The target here is CTP synthetase from an archaeon, the enzyme that makes the nucleotide CTP; the chain used may be only one domain of it. The binder is a minibinder of 64 residues, and it was changed step by step, with each variant compared against the best design so far, called the template.

Target sequence: MADQLTAVVAGPDERGLGEELAALGVEIARIDGLVTAAKLEDAGIADADLFVLTDVEEATGIPIAKELNPDVRIVTYASRSLPEFVATVADLAVDPDLLDPATVAEELLADETDPDDETDPDDETDQ

Starting binder sequence: SYYEEMLKVFEEEFKIWYKWFKKYIEENIGNSSDPELRKYAIYEFKEFAKNEYLRLLKYYEENQ

Predicted structure:
Amino acid sequence: MADQLTAVVAGPDERGLGEELAALGVEIARIDGLVTAAKLEDAGIADADLFVLTDVEEATGIPIAKELNPDVRIVTYASRSLPEFVATVADLAVDPDLLDPATVAEELLADETDPDDETDPDDETDQ
Amino acid sequence: SYYEEMLKVFEEEFKIWYKWFKKYIEENIGNSSDPELRKYAIYEFKEFAKNEYLRLLKYYEENQ
């Protein structure tokens, strides 16, 4: 069984982060326009690995995404800051003016698929 | 009506935002004696919710 990563991408994504993720093999579901709980559910947020927000106006979707999937990683790729209570829920905030989407997509994929991550079960039990 | 549908969506989302906002208050402000921290957090949450109400209203009006 393939370990296909999935991402829900909200916002206009003017820099093309979703396209870069798709190019690396990530299955992309897009939400066009307002993010609501129903749209998140229809996009498959409950089983998604990533929720990518490209417009801070849709930040209201971040607590909803975490409510529907507590394990989802929240990534913002937008140039404006989030309200503080939402910022504490986001796992990663990247400024598009500092990192291009290809670089961000590669880093996100590497973090999700690296088998020698810090949570590898063989870390202490083999000795 | 679209307004009744919009209100139902807003109420469901507000309950979730408020749950996470209460958690934020407890974890980041807690029992702080600085009333300005709590006042600013409440102000920020109110603006967050008001702006989304207006965005939802506009969305439902434009998509009728």
């Amino acid at each position: 069984m393939a370990d296909q990563l999935t991402a829900v991408v909200a916002g206009p994504d003017e820099r093309g982060l979703g396209e870069e993720l798709a190019a690396l093999g990530v299955e992309i579901a897009r939400i066009d326009g307002l993010v609501t709980a129903a749209k998140l559910e229809d996009a498959g947020i409950a089983d998604a690995d990533l929720f990518v927000l490209t417009d801070v106006e849709e930040a209201t979707g971040i607590p909803i995404a975490k409510e529907l999937n507590p394990d989802v990683r929240i990534v913002t790729y937008a140039s404006r800051s989030l309200p503080e209570f939402v910022a504490t829920v986001a796992d990663l905030a990247v400024d598009p003016d500092l990192l291009d989407p290809a670089t961000v997509a590669e880093e996100l994929l590497a973090d999700e698929t690296d088998p020698d991550d810090e949570t590898d079960p063989d870390d202490e039990t083999d000795q | 009506s679209y307004y009744e549908e919009m209100l139902k969506v807003f109420e469901e989302e507000f309950k979730i935002w408020y749950k996470w906002f209460k958690k934020y208050i407890e974890e980041n402000i807690g029992n702080s004696s600085d009333p300005e921290l709590r006042k600013y957090a409440i102000y920020e949450f109110k603006e967050f919710a008001k702006n989304e109400y207006l965005r939802l209203l506009k969305y439902y009006e434009e998509n009728q």

Everything below, structures and outcomes alike, comes from computer models, and no effect described here has been tested in the laboratory.

In its modelled pose, the starting binder laid two helices against a patch of the target that mixes greasy and charged residues. On the binder's first helix, Ile16, Trp17 and Trp20 gathered around the target's Pro63, with Ile16 also reaching Ile64. Lys19 paired its positive charge with the target's Glu67, while Phe21 and Tyr24 met Phe85. On the second helix, Phe48 sat in the middle of a pocket lined by the target's Ala59, Thr60, Pro83, Phe85 and Val86. Nearby, Glu52 hydrogen-bonded to Thr60, Arg55 formed a salt bridge with Glu58, and Tyr59 covered Leu34 at the edge.

### Ile16→Met

Ile16, on the binder's first helix, touched the target's Pro63, Ile64 and Glu67. This replacement exchanged a branched hydrophobic side chain for a longer, more flexible one.

For recognition of the target, the replacement was predicted to be unfavorable, so the template stayed as it was. Met16 kept its contacts with Ile64 and Glu67 but lost Pro63. That lost hydrophobic contact may account for the poorer result.

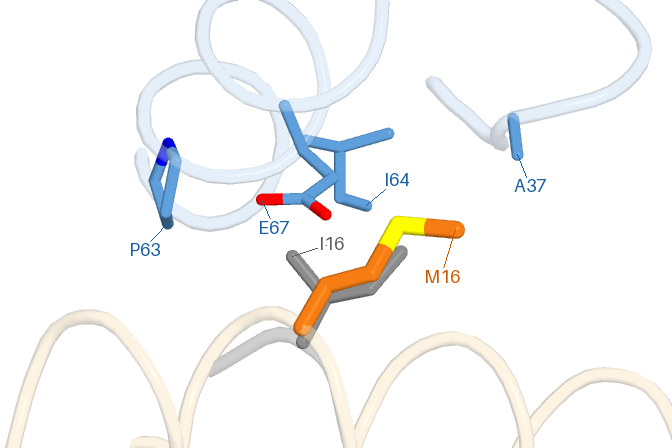
Ile16→Met, with the old side chain in gray, the new one in orange and the target's Ala37, Pro63, Ile64 and Glu67 in blue. Each close-up shows one of several predicted models, with close polar atoms joined by dashes; the text goes by what most predictions agree on, which may be fewer bonds.

### Glu13→Leu

Glu13 sits one helical turn before Trp17, and in the template it lay against the target's Ile64. Leucine removes the negative charge and offers a purely hydrophobic side chain instead.

In the Glu13→Leu variant, recognition of the target was predicted to be far poorer than in the template. The model did not settle on a dependable placement for the binder, so there are no new contacts to interpret. A greasy residue facing Ile64 looks sensible on paper, and the structure doesn't show why it fared so badly.

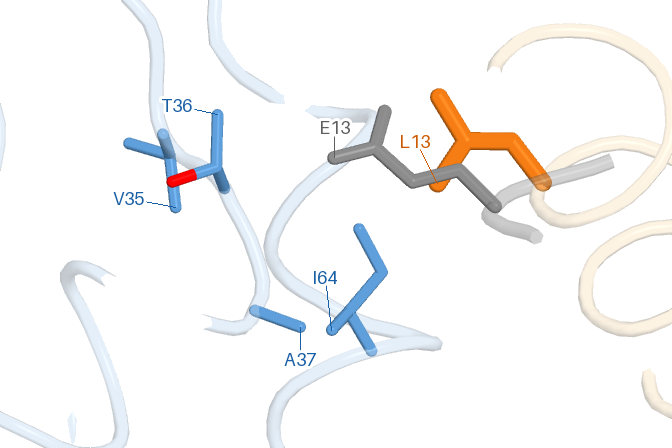
Glu13→Leu, shown with the target's Val35, Thr36, Ala37 and Ile64.

### Glu13→Arg

The same position was changed again, this time from the negatively charged Glu13 to a long, positively charged arginine. The contact at stake was still the one with the target's Ile64.

Set against the template, this variant was computed to be worse. Yet Arg13 kept its contact with Ile64 and added hydrogen bonds to Thr60 and to the backbone of Val35. The contacts alone would have suggested the opposite result, a reminder that more hydrogen bonds in a model need not mean a better predicted binder.

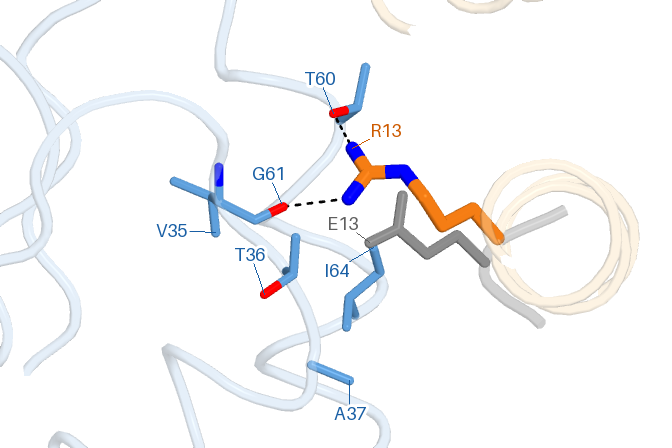
Glu13→Arg, shown with the target's Val35, Thr36, Ala37, Thr60, Gly61 and Ile64.

### Glu13→Met

Methionine at position 13 is uncharged and hydrophobic like leucine, but unbranched and more flexible. It replaced the same Glu13, with its single contact to the target's Ile64.

The binder bearing Glu13→Met was expected to engage the target about as tightly as the template did, and the template was kept. Met13 touched Thr36 as well as Ile64. Losing the negative charge was therefore tolerated here, so charge loss by itself probably isn't what hurt the leucine variant.

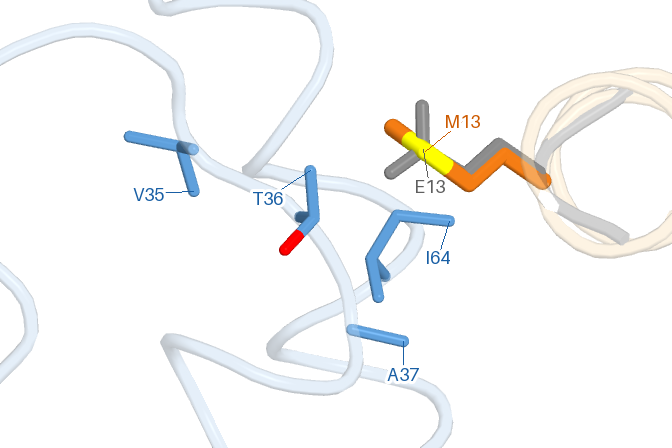
Glu13→Met, shown with the target's Val35, Thr36, Ala37 and Ile64.

### Glu52→Pro

Glu52 lies on the second helix, one turn after Phe48, where it hydrogen-bonded to the target's Thr60 and rested against it. Proline is smaller, uncharged and rigid.

The replacement was predicted to be unfavorable for binding, and the template did not change. Pro52 made no lasting contact with the target, although Phe48 gained one with Pro63. A likely reason is that proline lacks the backbone hydrogen that helices use for their internal hydrogen bonds, which makes it a poor guest in the middle of one.

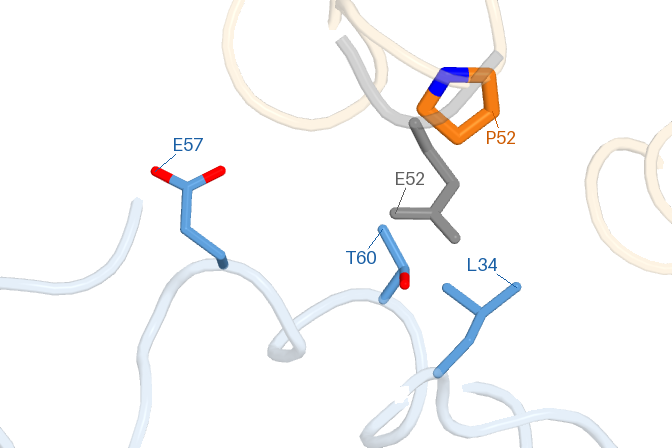
Glu52→Pro, shown with the target's Leu34, Glu57 and Thr60.

### Trp17→Tyr

Trp17, on the first helix, lay against the target's Thr60 and Pro63 and hydrogen-bonded to the backbone of Thr60. Tyrosine is also aromatic, but smaller, and it carries a hydroxyl group.

In the Trp17→Tyr variant, recognition of the target was predicted to be better than in the template, and Tyr17 was carried forward. The new side chain still touched Thr60 and Pro63, though without the hydrogen bond, while the binder's Arg55 came into closer contact with Glu58. The smaller ring may simply suit this spot better, since the hydrogen bond was evidently dispensable in the model.

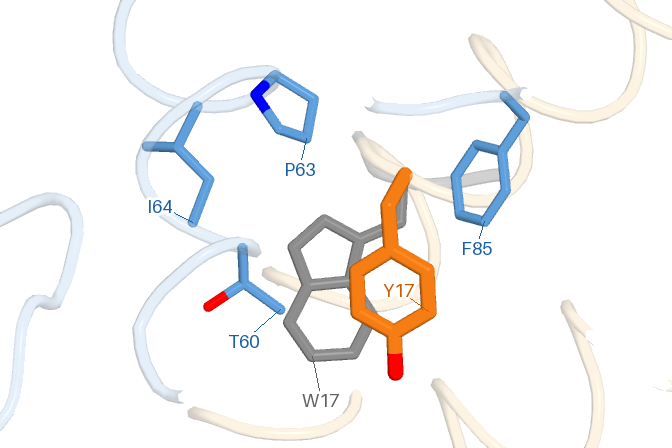
Trp17→Tyr, shown with the target's Thr60, Pro63, Ile64 and Phe85.

### Phe45→Tyr

Phe45, on the second helix, stacked its hydrophobic bulk against the target's Phe85. The tyrosine replacement adds one hydroxyl group to an otherwise similar ring.

Measured against the new template, this variant was computed to be equivalent, so Phe45 stayed. Tyr45 still lay against Phe85. Elsewhere, Phe48 lost its contact with Pro83 and Arg55 lost its hydrogen bond to the backbone of Glu57. The preserved aromatic contact probably explains why so little changed overall.

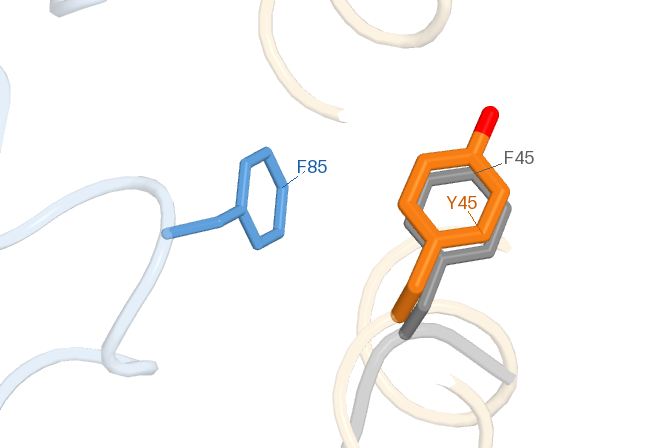
Phe45→Tyr, shown with the target's Phe85.

### Tyr24→Ala

Tyr24, further along the first helix, spread over the target's Glu84, Phe85 and Thr88. Alanine cuts the side chain back to a single methyl group.

The binder bearing Tyr24→Ala was predicted to engage the target less tightly than the template did. Ala24 reached only Phe85, leaving Glu84 and Thr88 without their partner. The loss of the large aromatic surface is the likely cause.

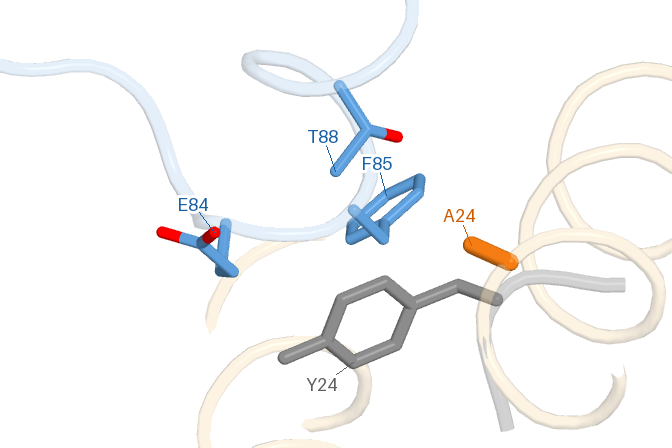
Tyr24→Ala, shown with the target's Glu84, Phe85 and Thr88.

### Phe48→Tyr

Phe48 was the best-buried contact of the second helix, touching the target's Ala59, Thr60, Pro83, Phe85 and Val86. Tyrosine keeps the ring and adds a polar hydroxyl.

For the target, the replacement was predicted to be unfavorable, and Phe48 remained in the template. Tyr48 hydrogen-bonded to the backbone of Val56 but held on only to Ala59 and Pro83 of its earlier contacts. Glu13 gained a hydrogen bond to the backbone of Ala37, while Glu52 ended up near Glu58, which carries the same negative charge. The new hydrogen bonds probably didn't repay the lost hydrophobic contact.

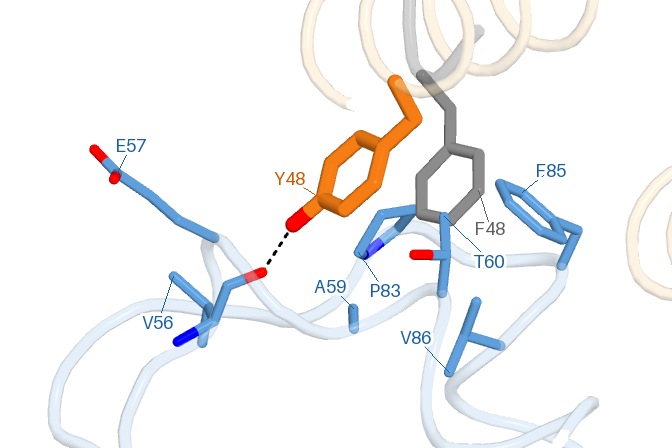
Phe48→Tyr, shown with the target's Val56, Glu57, Ala59, Thr60, Pro83, Phe85 and Val86.

### Tyr59→Asp

Tyr59, near the end of the second helix, touched the target's Leu34 in the template. Aspartate is much smaller and negatively charged.

In the Tyr59→Asp variant, recognition of the target was predicted to be about equal to that of the template, which was kept. Asp59 still touched Leu34. This edge of the interface seems to place little demand on the side chain, at least between these two choices.

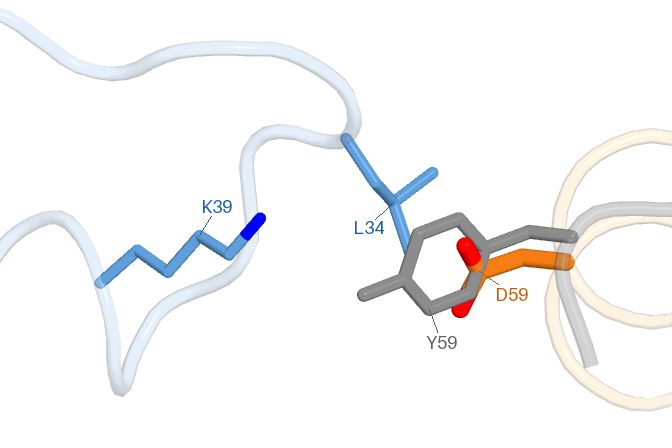
Tyr59→Asp, shown with the target's Leu34 and Lys39.

### Glu13→Ile

Position 13 was changed once more, from Glu13, in contact with the target's Ile64, to isoleucine, a branched hydrophobic residue.

Compared with the template, this variant was computed to be far worse. As with leucine, the model gave no reliable placement, so no contacts can be read from it. Methionine had been tolerated here, so hydrophobic character alone doesn't explain the drop.

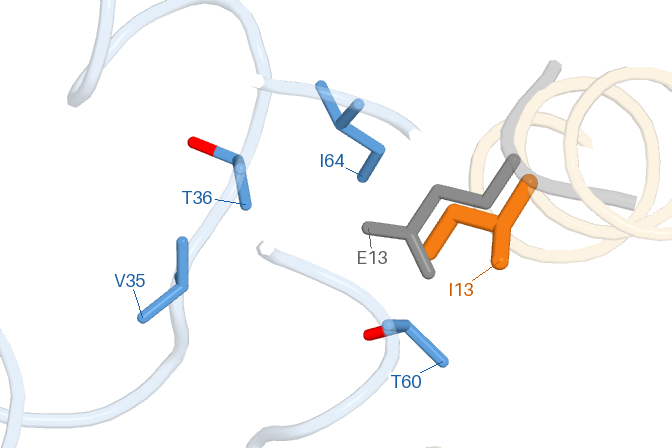
Glu13→Ile, shown with the target's Val35, Thr36, Thr60 and Ile64.

### Tyr60→Arg

Tyr60, beside Tyr59 on the second helix, only grazed the target's Leu34. Arginine swaps its aromatic ring for a long, positively charged chain.

The binder bearing Tyr60→Arg was predicted to engage the target far less tightly than the template did. Arg60 made no lasting contact with the target, and Arg55 lost some of its contact with Glu58. Such small changes don't account for so large a drop.

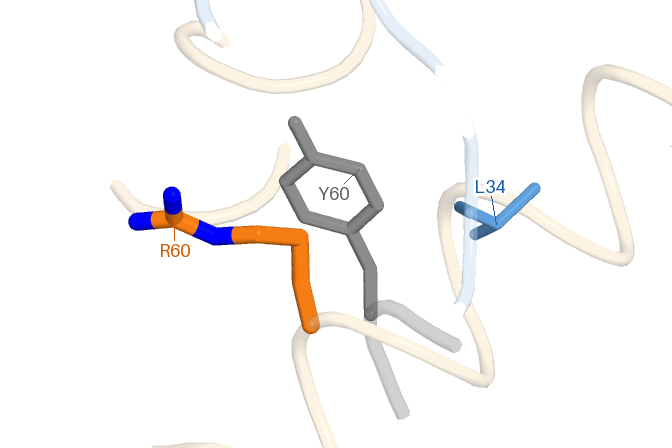
Tyr60→Arg, shown with the target's Leu34.

### Trp20→Tyr

Trp20, one turn after Tyr17 on the first helix, lay across the target's Pro63, Lys66 and Val89. The replacement again put a smaller aromatic residue with a hydroxyl group in place of tryptophan.

The replacement was predicted to be favorable for recognition of the target, and Tyr20 joined Tyr17 in the template. It kept all three contacts, touched Glu67 too, and formed hydrogen bonds to both the side chain and the backbone of Glu67. Tyrosine's mix of aromatic surface and polar hydroxyl probably suits this spot, where greasy and charged residues meet.

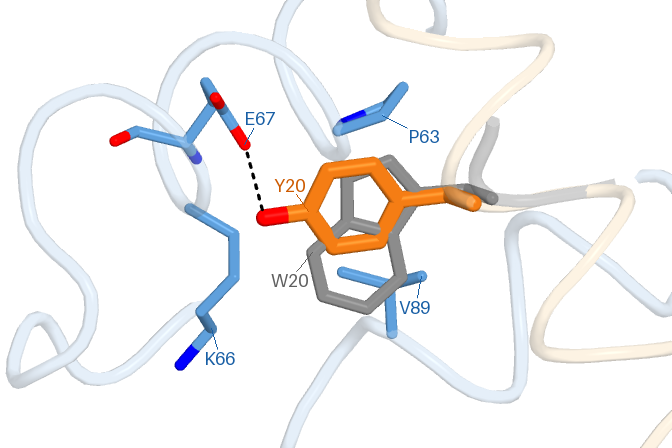
Trp20→Tyr, shown with the target's Pro63, Lys66, Glu67 and Val89.

### Tyr17→Trp

This replacement restored the original tryptophan at position 17, now alongside Tyr20. Tyr17 touched the target's Thr60 and Pro63.

In the Tyr17→Trp variant, recognition of the target was predicted to be poorer than in the template, so Tyr17 stayed. Trp17 regained its hydrogen bond to the backbone of Thr60 and also touched Ile64. It made more contacts and still fared worse, which agrees with the earlier exchange in the other direction and again suggests that the smaller ring fits better.

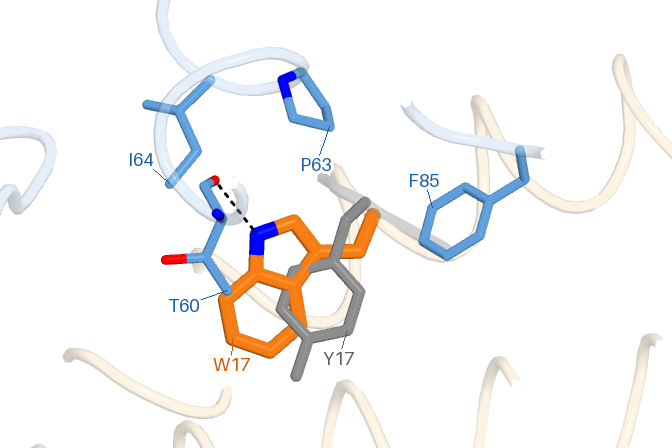
Tyr17→Trp, shown with the target's Thr60, Pro63, Ile64 and Phe85.

### Phe48→Trp

Phe48 still filled its pocket of Ala59, Thr60, Pro83, Phe85 and Val86 on the target. Tryptophan is aromatic too, but considerably larger.

Against the template, this variant was computed to be far worse. Trp48 kept only a hydrogen bond to Thr60. Tyr17 moved onto Phe85 and Val86, while Tyr20 lost Val89 and Phe45 lost Phe85. The larger ring was probably too big for the pocket, disturbing its neighbors as well.

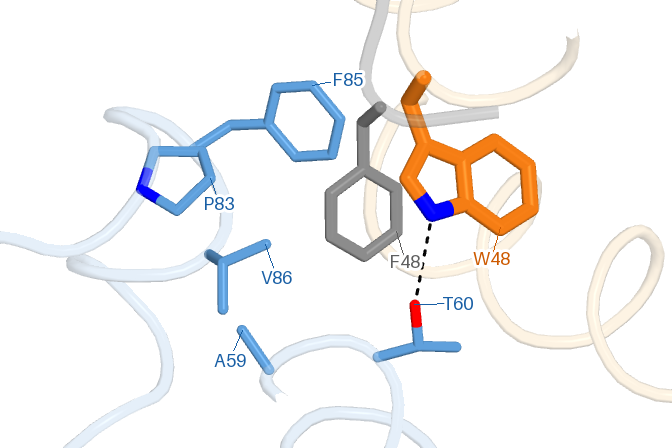
Phe48→Trp, shown with the target's Ala59, Thr60, Pro83, Phe85 and Val86.

### Glu52→Gly

Glu52 hydrogen-bonded to the target's Thr60 and rested against it. Glycine has no side chain beyond a hydrogen, so it gives up both the charge and the reach.

The binder bearing Glu52→Gly was predicted to engage the target more tightly than the template did, and Gly52 was carried forward. Gly52 itself hardly met Thr60, but Arg55 now hydrogen-bonded to that residue. Removing a negative charge close to the target's acidic Glu57 and Glu58 may have helped, though the proline variant shows that losing the charge is not enough by itself.

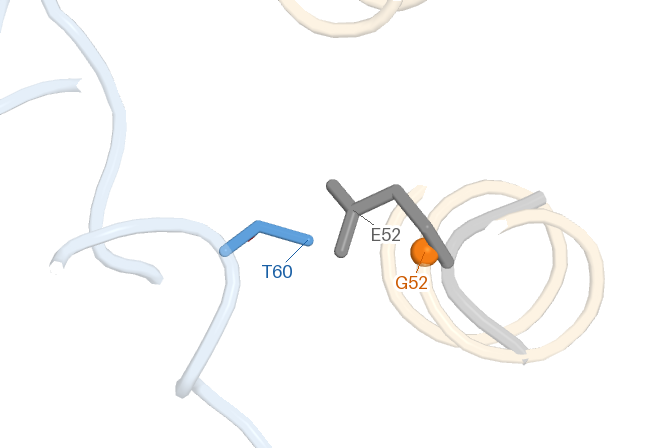
Glu52→Gly, shown with the target's Thr60.

### The final design

The best design overall carried three replacements, Trp17→Tyr, Trp20→Tyr and Glu52→Gly, and was predicted to be far better than the starting binder.

Final binder sequence: SYYEEMLKVFEEEFKIYYKYFKKYIEENIGNSSDPELRKYAIYEFKEFAKNGYLRLLKYYEENQ

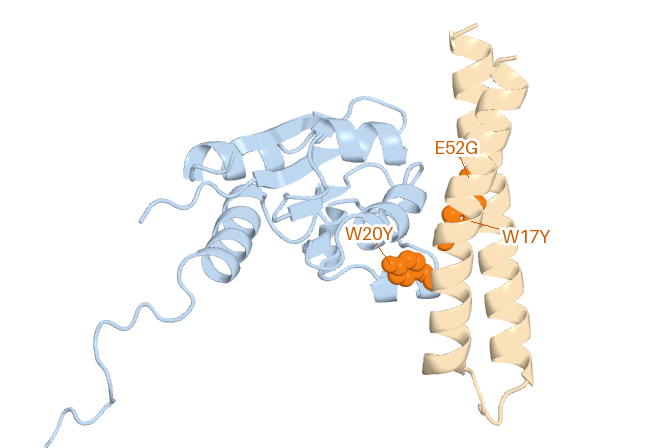
The whole final complex, with the target in pale blue, the binder in pale orange and the side chains that differ from the start as orange spheres.

### What this target wants from a binder

The predictions favor a two-helix binder whose center is aromatic and closely fitted. Position 48 wants phenylalanine, set among the target's Ala59, Thr60, Pro83, Phe85 and Val86; a hydroxyl group there was predicted to hurt, and a larger ring to hurt far more. Positions 17 and 20, around Pro63, favor tyrosine over tryptophan, with Tyr20 also hydrogen-bonding to Glu67. Position 24 needs a broad side chain over Glu84, Phe85 and Thr88, while position 45 accepts either phenylalanine or tyrosine against Phe85.

Around these, isoleucine is preferred to methionine at position 16. The target's acidic residues call for positive partners, and the final model has them in Lys19, paired with Glu67, and Arg55, paired with Glu58, although neither was varied. At position 52, glycine was favored over glutamate, and proline is best avoided.

Position 13 calls for caution: glutamate and methionine were predicted to be about equal, arginine worse, and leucine and isoleucine far worse, for reasons the contacts don't reveal. Tyr60 is also best left alone, at least as far as arginine is concerned, while position 59 tolerated aspartate. The broader lesson is that counting contacts is not enough: at positions 13 and 17, variants that gained hydrogen bonds were still predicted to be worse.